# Fitting a minibinder to the helices of a Vibrio CopG regulator

A helical surface that mixes oily side chains with charged and polar ones poses a double problem. A binder has to cover the hydrocarbon closely, while giving any polar group it buries something to replace the water it loses. The target here, a CopG family transcriptional regulator from Vibrio, presented such a surface.

Target sequence: MATNKRRLTISLPKDVDDALAEFSEVTGQAQSAFVVSCLSENVESLKLLTQAIKEAKSGNVSGYEALMAQALGSSLLNVTNLKEK

The starting design was a helical minibinder of 92 residues: SELERAERQFAFNVAMGYIAAEEMGLPESAARIFYRPAGRLVKENGAEDLLAKAALMLYRGKGEKTARDLVRKLGFSEKEVEEIMRRAKALN

Modelled complex:
């Protein structure tokens, strides 16, 4: 029976592979689990950027502008707010 | 940490915005819409270290020429491009 989660095969540059292996050894976290967590934290950005590209390709330049402004502005505002804590 | 995640999200958005503007076949007007406000955001918020992180992402995935092109198109001088790239390489 296939898992509910999709498997993905990727090739890692040596420096990334070495760093991931050492991190996993020191922390005890599985390499795949850490990779998934990094990808998961970027899902919303991927969705926004994907839609922005779709808008631009369909000729909706104002929609592209709004989505790019949302992506850049909200993420920078989040950084600024967290620094003030 | 939550701050580090937020910083990576901004850097990721900048790097991917560059790829969208340059590599997805978009009209030049769309590319210009991205660069000017992105550059202004970085400069007005003193976020050059975050831009260096975005440049590092492009450096690793596309090479130094592409990473420099991002910084230059955001409106930085050649002197500033060299400094931001130095920071990016130091993070590598």
């Amino acid at each position: 029976m296939a898992t509910n989660k999709r498997r993905l095969t990727i090739s890692l540059p040596k420096d990334v592979d070495d760093a991931l292996a050492e991190f996993s050894e020191v922390t005890g976290q599985a390499q795949s689990a850490f990779v998934v967590s990094c990808l998961s934290e970027n899902v919303e950005s991927l969705k926004l950027l994907t839609q922005a590209i779709k808008e631009a390709k369909s000729g909706n330049v104002s929609g592209y502008e709004a989505l790019m402004a949302q992506a850049l502005g909200s993420s920078l505002l989040n950084v600024t707010n967290l620094k003030e804590k | 940490s939550e701050l580090e995640r937020a910083e990576r999200q901004f850097a990721f958005n900048v790097a991917m915005g560059y790829i969208a503007a340059e590599e997805m076949g978009l009209p030049e007007s769309a590319a210009r819409i991205f660069y000017r406000p992105a550059g202004r955001l970085v400069k007005e918020n003193g976020a050059e270290d975050l831009l260096a992180k975005a440049a590092l992402m492009l450096y690793r995935g596309k090479g130094e020429k592409t990473a420099r092109d991002l910084v230059r198109k955001l409106g930085f001088s050649e002197k500033e491009v060299e400094e931001i790239m130095r920071r990016a390489k130091a993070l590598n």

All structures here were computed, and every effect on binding is a prediction drawn from them, with nothing measured. A script made each variant from the running best, which was initially the starting design. Substitutions are always in the binder, and target residues are labelled as such.

## Glu7→Arg

The predicted change in binding for Glu7→Arg was a large decrease. Glu7, in the binder's first helix, had rested against target Val79, and the variant could not be placed reliably on the target. Reversing the charge near target Lys83 may have introduced repulsion.

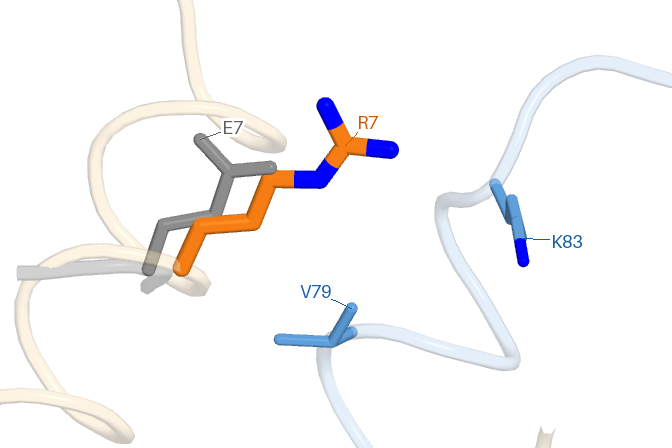
Glu7→Arg beside target Val79 and Lys83, with the old side chain gray, the new one orange and target residues blue. Throughout, dashed lines are the polar contacts of just the one model drawn; the text follows the consensus of the predictions, so the two can differ.

## Ile19→Thr

Modelled engagement of the target by the Ile19→Thr variant persisted about unchanged. Neither side chain made a lasting contact from this first-helix position, which probably explains why a smaller, more polar residue was tolerated. It was not kept.

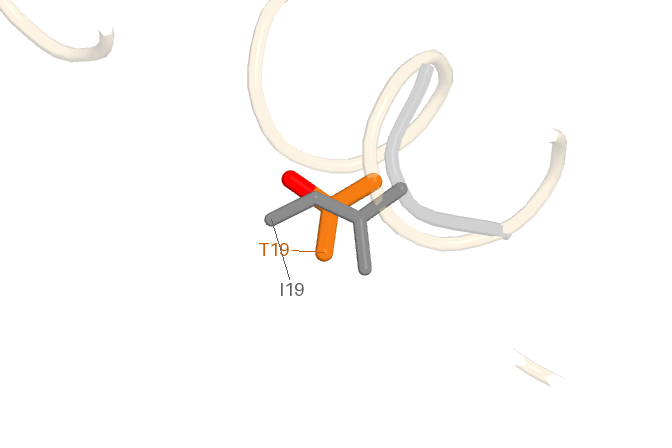
Ile19→Thr, with no target residue close enough to draw.

## Ala21→Ile

After Ala21→Ile, the binder showed a large loss in predicted affinity relative to the running best. Ala21 had only grazed target Tyr64, and the variant had no dependable bound arrangement. A bulky, branched side chain may not have fitted where a methyl group had.

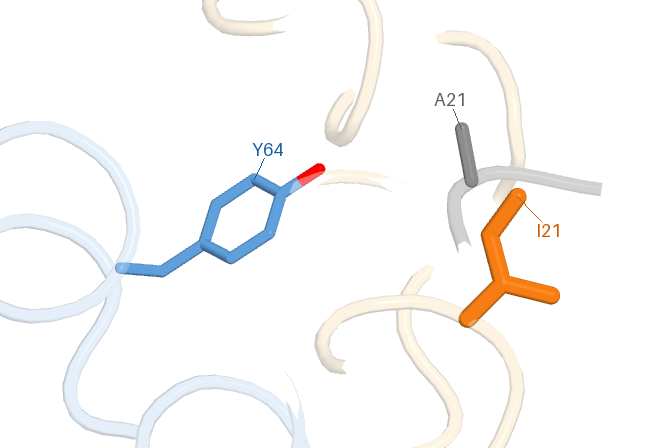
Ala21→Ile near target Tyr64, with the variant laid onto the earlier design's pose.

## Pro37→Met

The Pro37→Met variant was predicted to bind far more strongly. Proline, in the second helix, had made no consistent contact, whereas methionine reached target Glu65, Met68, Ala69 and Leu72. Elsewhere, binder Pro27 met target Ala56, and binder Ile33 left target Val61.

The long, flexible side chain plausibly covered a largely nonpolar patch. Removing proline, which cannot donate a backbone hydrogen bond, may also have steadied the helix. This variant became the running best.

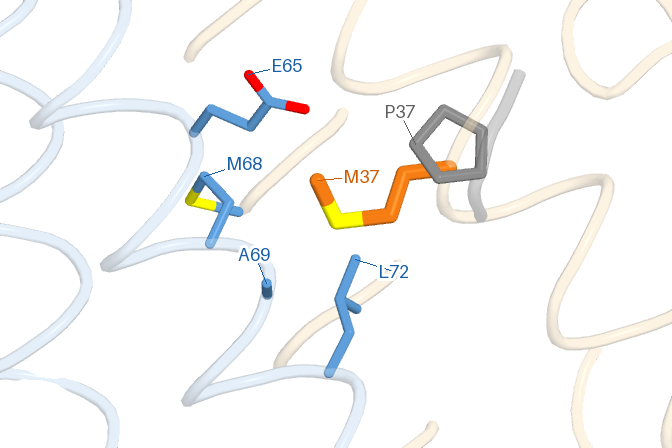
Pro37→Met with target Glu65, Met68, Ala69 and Leu72.

## Ala6→Leu

Computed binding deteriorated after Ala6→Leu. Alanine in the first helix had nestled against target Asn78 and Val79; leucine kept the former but traded the latter for target Leu82. Binder Glu7 gained a salt bridge to target Lys83, yet the small side chain apparently fitted better.

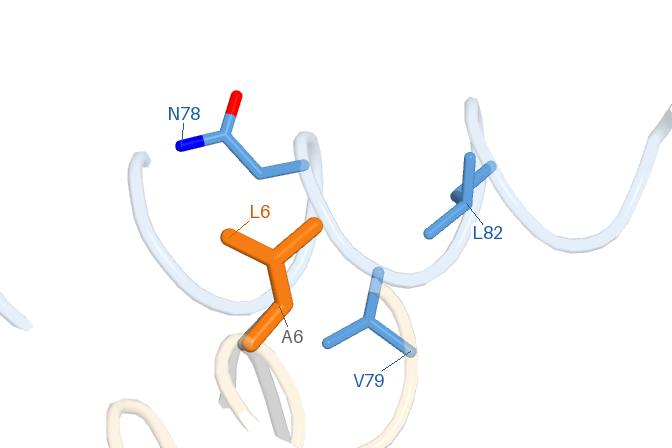
Ala6→Leu with target Asn78, Val79 and Leu82.

## Glu82→Asp

For Glu82→Asp, the predicted change in binding was essentially none. The substitution shortened a side chain in the binder's fifth helix while preserving its charge, and neither version held on to the target. It was not carried forward.

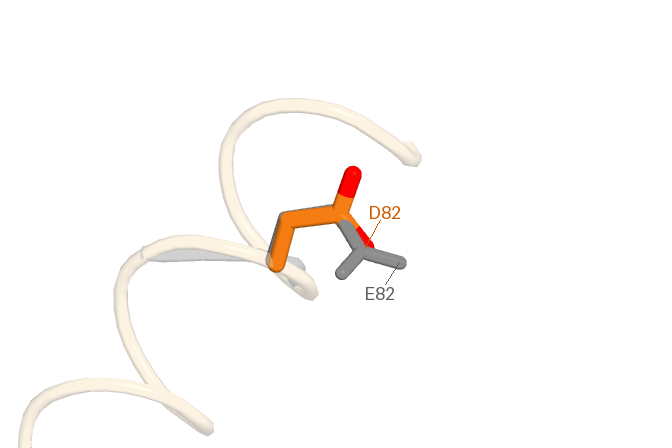
Binder Glu82→Asp, with no target residue near enough to show.

## Arg5→Lys, Gln9→His, Phe10→Leu and Gly17→Ala

Modelled engagement waned sharply with these four first-helix substitutions. Lys5 lost arginine's salt bridge to target Glu41, and His9 lost glutamine's hydrogen bond to that residue's backbone. Leu10 retained phenylalanine's partners, while Ala17 only brushed target Leu49 and Met68. The missing polar bonds are a plausible cause, although no substitution was isolated.

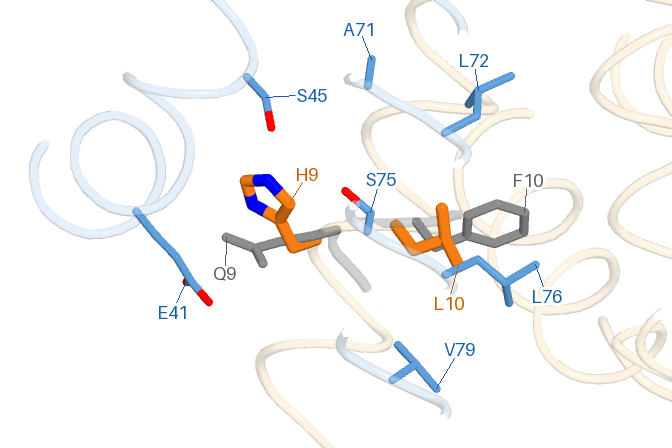
Phe10→Leu and Gln9→His with target residues including Glu41, Ser45, Leu72, Ser75 and Leu76.

## Leu3→Glu, Met24→Ile, Leu26→Val and Phe34→Tyr

After these substitutions, expected affinity fell far below that of the running best. Glu3 stayed against target Lys83 but gave up leucine's contacts with target Val79 and Leu82. In the loop after the first helix, Ile24 touched target Ile53 but lost a backbone hydrogen bond to target Lys57, and Val26 no longer reached target Lys57 or Tyr64. Tyr34 picked up that tyrosine, apparently too little compensation.

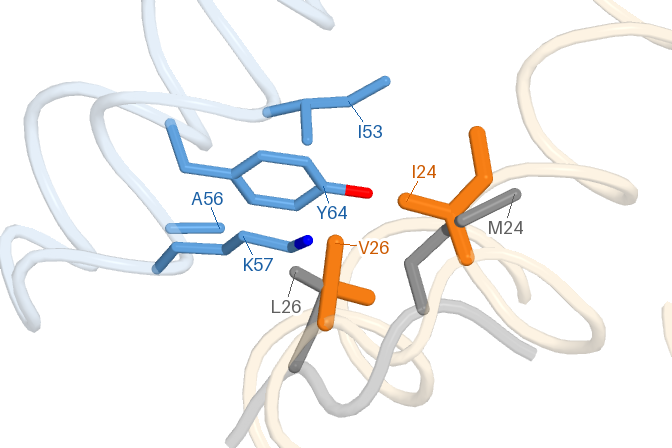
Leu26→Val and Met24→Ile with target Ile53, Ala56, Lys57 and Tyr64.

## Leu26→Asp

The Leu26→Asp variant probably bound less strongly, according to the prediction. Leucine had lain against target Ile53, Ala56, Lys57 and Tyr64, and aspartate held none of them. Binder Met24 picked up target Ala56 and Tyr64 but lost its backbone hydrogen bond. A short, charged side chain seems poorly suited to this mostly oily patch.

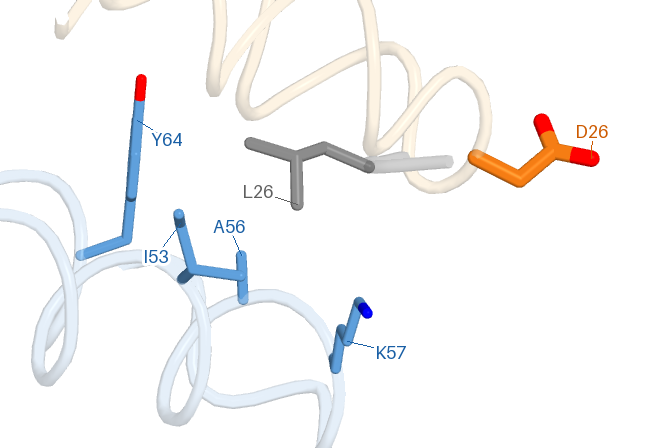
Leu26→Asp with target Ile53, Ala56, Lys57 and Tyr64.

## Gly46→Asn

Predicted binding remained comparable after Gly46→Asn. This loop position had no regular target partner before or after, and apparently did not need glycine's flexibility. The running best stayed as it was.

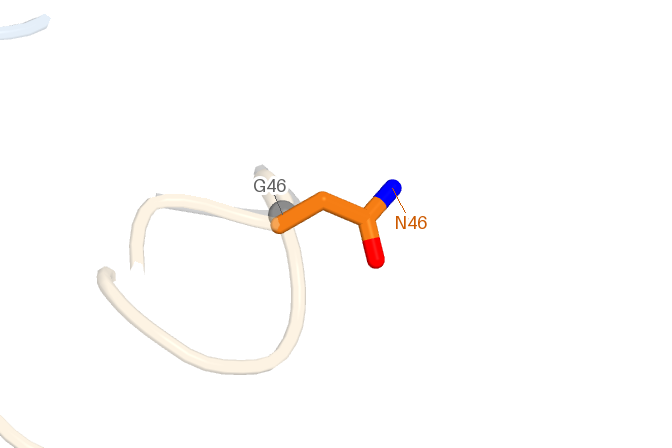
Gly46→Asn, with no target residue within drawing distance.

## Ser29→Lys

The computed effect of Ser29→Lys on binding was negligible. Serine in the second helix had skimmed target Val61, and the longer lysine settled against it. That added contact brought no evident benefit, and the substitution was not kept.

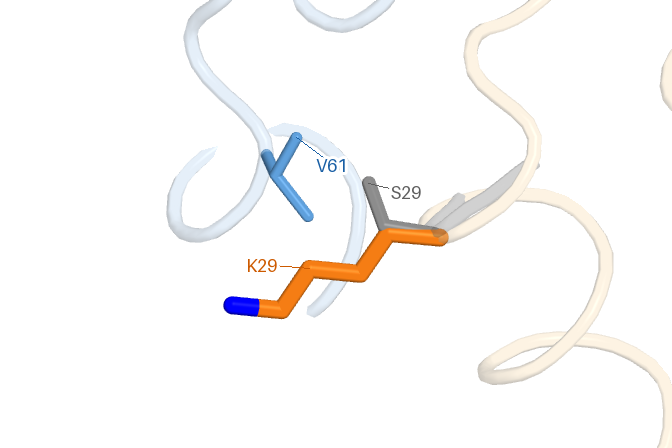
Ser29→Lys beside target Val61.

## Ala6→His, Pro27→Phe, Ser29→His and Ile33→Lys

Predicted engagement of the target dropped steeply in this variant. His6 formed a hydrogen bond to target Asn78, His29 met target Val61, and Lys33 made a salt bridge with target Glu65. However, position 6 lost target Val79, Phe27 only skirted target Ala56, and binder Phe10 and Leu26 lost target Ser75 and Lys57, respectively. The new polar bonds may have been outweighed by poorer fit.

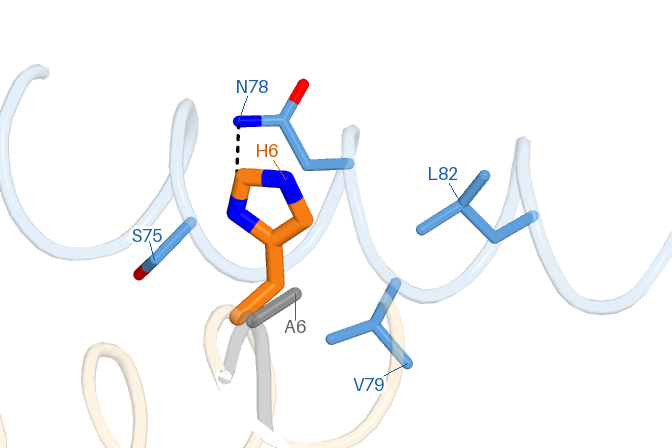
Ala6→His with target Ser75, Asn78, Val79 and Leu82.

## Ser29→Lys, Met37→Ile, Gly46→Asn and Asn92→Gln

After these substitutions, the binder was about level with the running best in predicted affinity. Ile37 kept target Ala69 and Leu72 but lost target Glu65 and Met68. Possibly offsetting this, binder Arg36 formed a salt bridge with that glutamate, Ile33 met target Tyr64, and Lys29 met target Val61. Positions 46 and 92 stayed off the interface. The variant was not adopted.

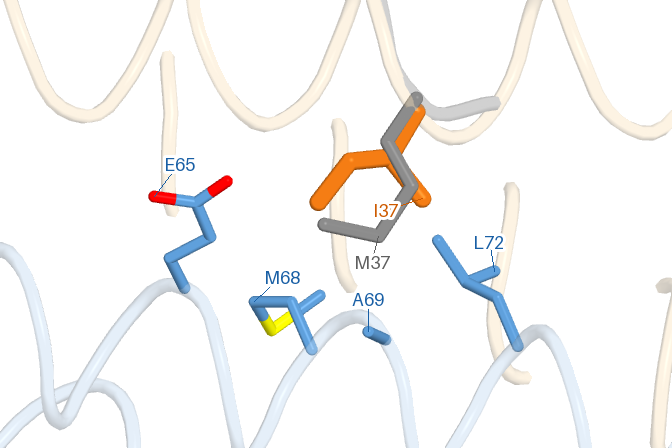
Met37→Ile with target Glu65, Met68, Ala69 and Leu72.

## Glu2→Ser, Arg5→Lys, Ala6→Thr and Arg8→Lys

This variant was expected to bind less strongly. Thr6 preserved alanine's contacts, but Ser2 scarcely reached target Leu82, and neither lysine reproduced the arginine salt bridges to target Glu41. Arginine's longer reach and broad hydrogen-bonding tip may matter here beyond its charge, though these changes were not separated.

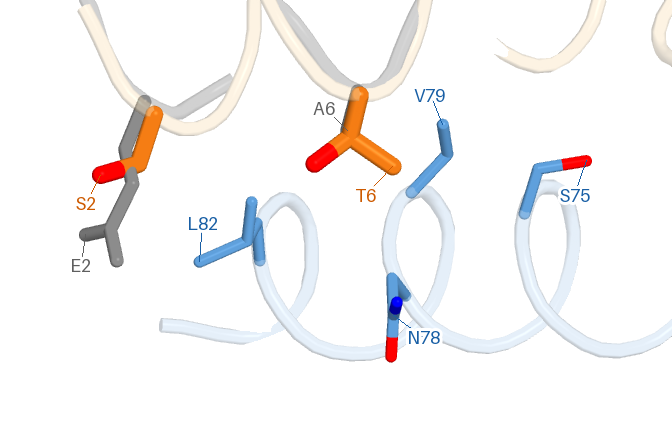
Ala6→Thr and Glu2→Ser with target Ser75, Asn78, Val79 and Leu82.

## Glu7→Leu

Modelled binding deteriorated greatly after Glu7→Leu. Leucine might seem a natural partner for target Val79, which glutamate had touched, but no trustworthy complex emerged. Since arginine had also fared badly, repulsion alone cannot explain this position. Both substitutions removed a negative charge near target Lys83, a possible common cause.

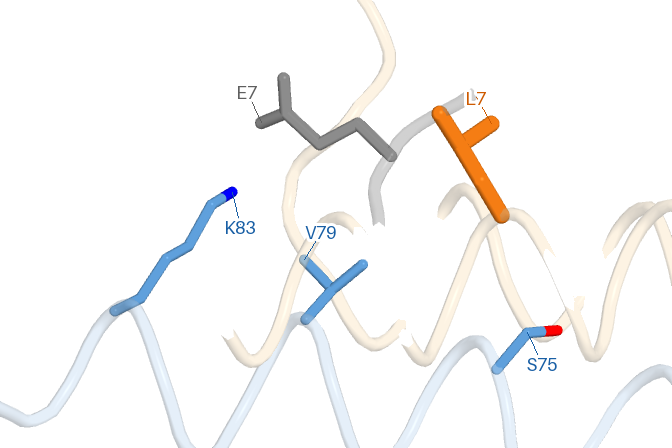
Glu7→Leu laid onto the earlier design's pose, with target Ser75, Val79 and Lys83.

## Arg5→Lys, Ala11→Pro, Asn13→Leu and Lys43→Arg

The prediction for this set was a large decrease in binding, and the variant's position on the target was uncertain. Asn13 had made hydrogen bonds to target Ser45, Ser75 and the backbone of Ala71, which leucine's side chain cannot do. Pro11 may have disrupted the first helix, and Lys5 put the salt bridge to target Glu41 at risk. Position 43 had been off the interface. The blame cannot be apportioned.

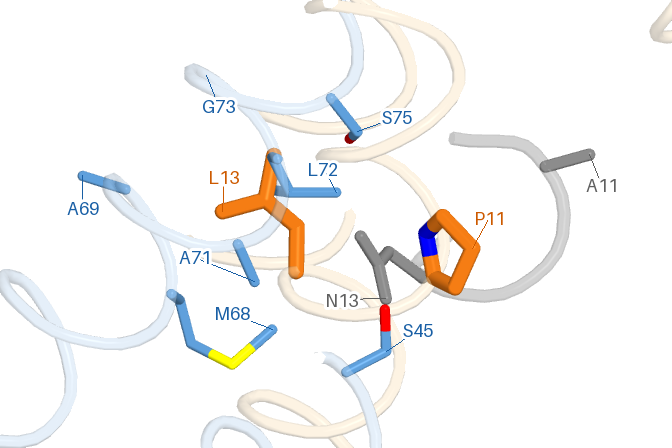
Asn13→Leu and Ala11→Pro laid onto the earlier design's pose, with target residues including Ser45, Ala71 and Ser75.

## Gly17→Tyr, Ile19→Thr, Tyr35→Arg and Gly46→Asn

Modelled engagement of the target intensified in this variant. Gly17 had hardly touched target Met68, whereas tyrosine lay against target Leu49, Ala52, Met68 and Ala71. The other three positions made no sustained contact. Among the surrounding shifts, binder Gln9 gained a hydrogen bond to target Ser45, while Met24 lost its bond to target Lys57.

The ring plausibly filled a hollow between target helices. Thr19 and Asn46 had each been neutral alone, but neither Tyr17 nor Arg35 was tested singly, so the credit belongs to the set. All four entered the new running best.

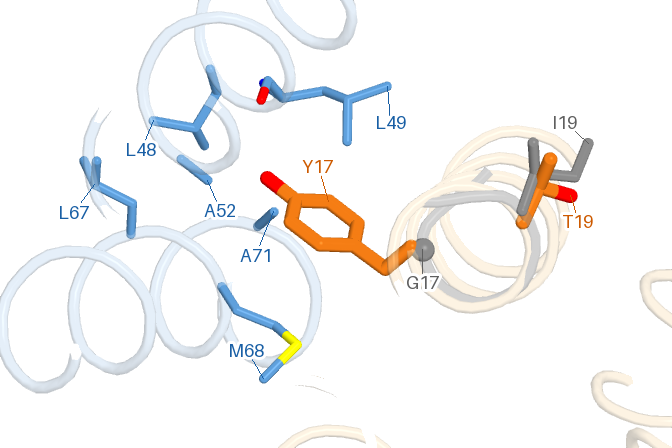
Gly17→Tyr and Ile19→Thr with target residues including Leu49, Ala52, Met68 and Ala71.

## Arg8→Met, Phe10→Leu, Leu26→Pro and Ser29→Gln

These substitutions brought a large loss in computed affinity relative to the new running best. Arg8 had paired with target Glu41, Phe10 had covered target Leu72, Ser75 and Leu76, and Leu26 had rested on target Ala56 and Lys57; Ser29 had been marginal. Disturbing several anchors together may have been too much, but there was no reliable complex to inspect.

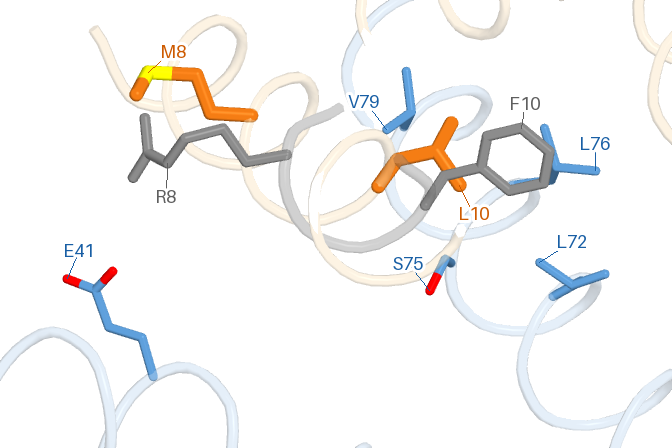
Phe10→Leu and Arg8→Met with target Glu41, Leu72, Ser75, Leu76 and Val79.

## Leu3→Ala, Phe10→Tyr, Leu41→Glu and Asn45→Asp

This variant was predicted to bind far less strongly, and its placement was unresolved. Binder Phe10, Leu41 and Asn45 had all met target Leu76, the first two also covering target Leu72. Bringing a hydroxyl and two negative charges to those leucines probably made burial costly, while Ala3 shortened a side chain that had reached target Lys83.

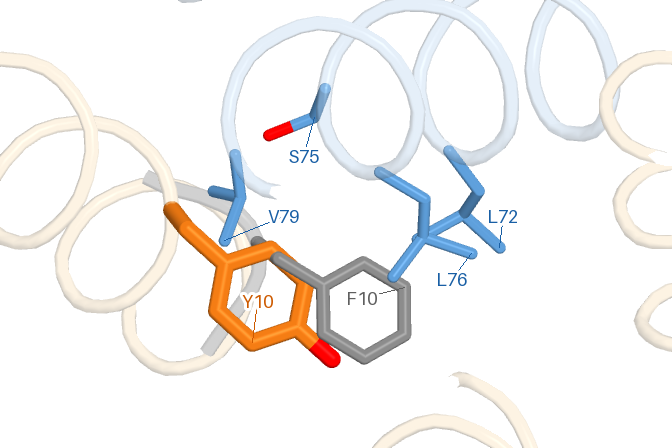
Phe10→Tyr with target Leu72, Ser75, Leu76 and Val79.

## The final design and what this target wants

The best design overall carried Pro37→Met together with Gly17→Tyr, Ile19→Thr, Tyr35→Arg and Gly46→Asn. It was predicted to bind far better than the start, with a confidently modelled interface.

Final sequence: SELERAERQFAFNVAMYYTAAEEMGLPESAARIFRRMAGRLVKENNAEDLLAKAALMLYRGKGEKTARDLVRKLGFSEKEVEEIMRRAKALN

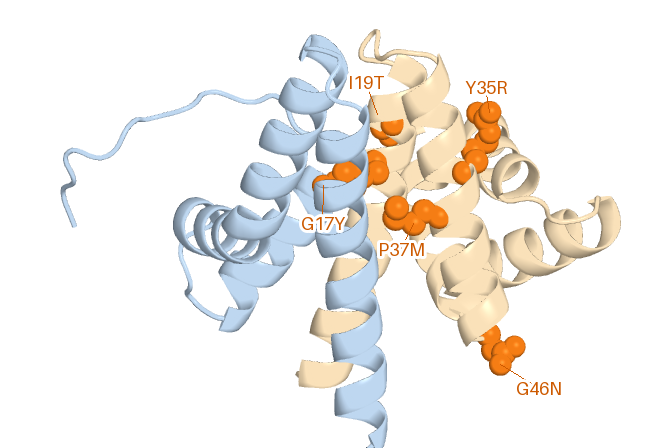
The final complex, with the target pale blue, the binder pale orange and side chains that differ from the start as orange spheres.

The predictions favored large nonpolar or aromatic side chains at the centre of the interface: Phe10 and Leu41 over target Leu72 and Leu76, Met37 over target Met68, Ala69 and Leu72, and Tyr17 between target Leu49 and Met68. Isoleucine also served at position 37 alongside other changes. Binder Met16, Ala20, Leu26, Ile33 and Phe34 extended this oily surface.

They also favored keeping specific polar partners: Arg5 and Arg8 for target Glu41, Gln9 for target Ser45, and Asn13 for target Ser75 and the Ala71 backbone, although these were only altered in combinations. Single substitutions supported glutamate at position 7, leucine at 26, and small alanines at 6 and 21. Positions 19, 29, 46 and 82 tolerated the single changes tried.

The predictions argued against added bulk at 6 or 21, aspartate at 26 and, less directly, acidic residues facing the target's leucines or proline within an interface helix. Both predicted gains came in variants that put a sizeable, largely nonpolar side chain where the binder had made little or no contact.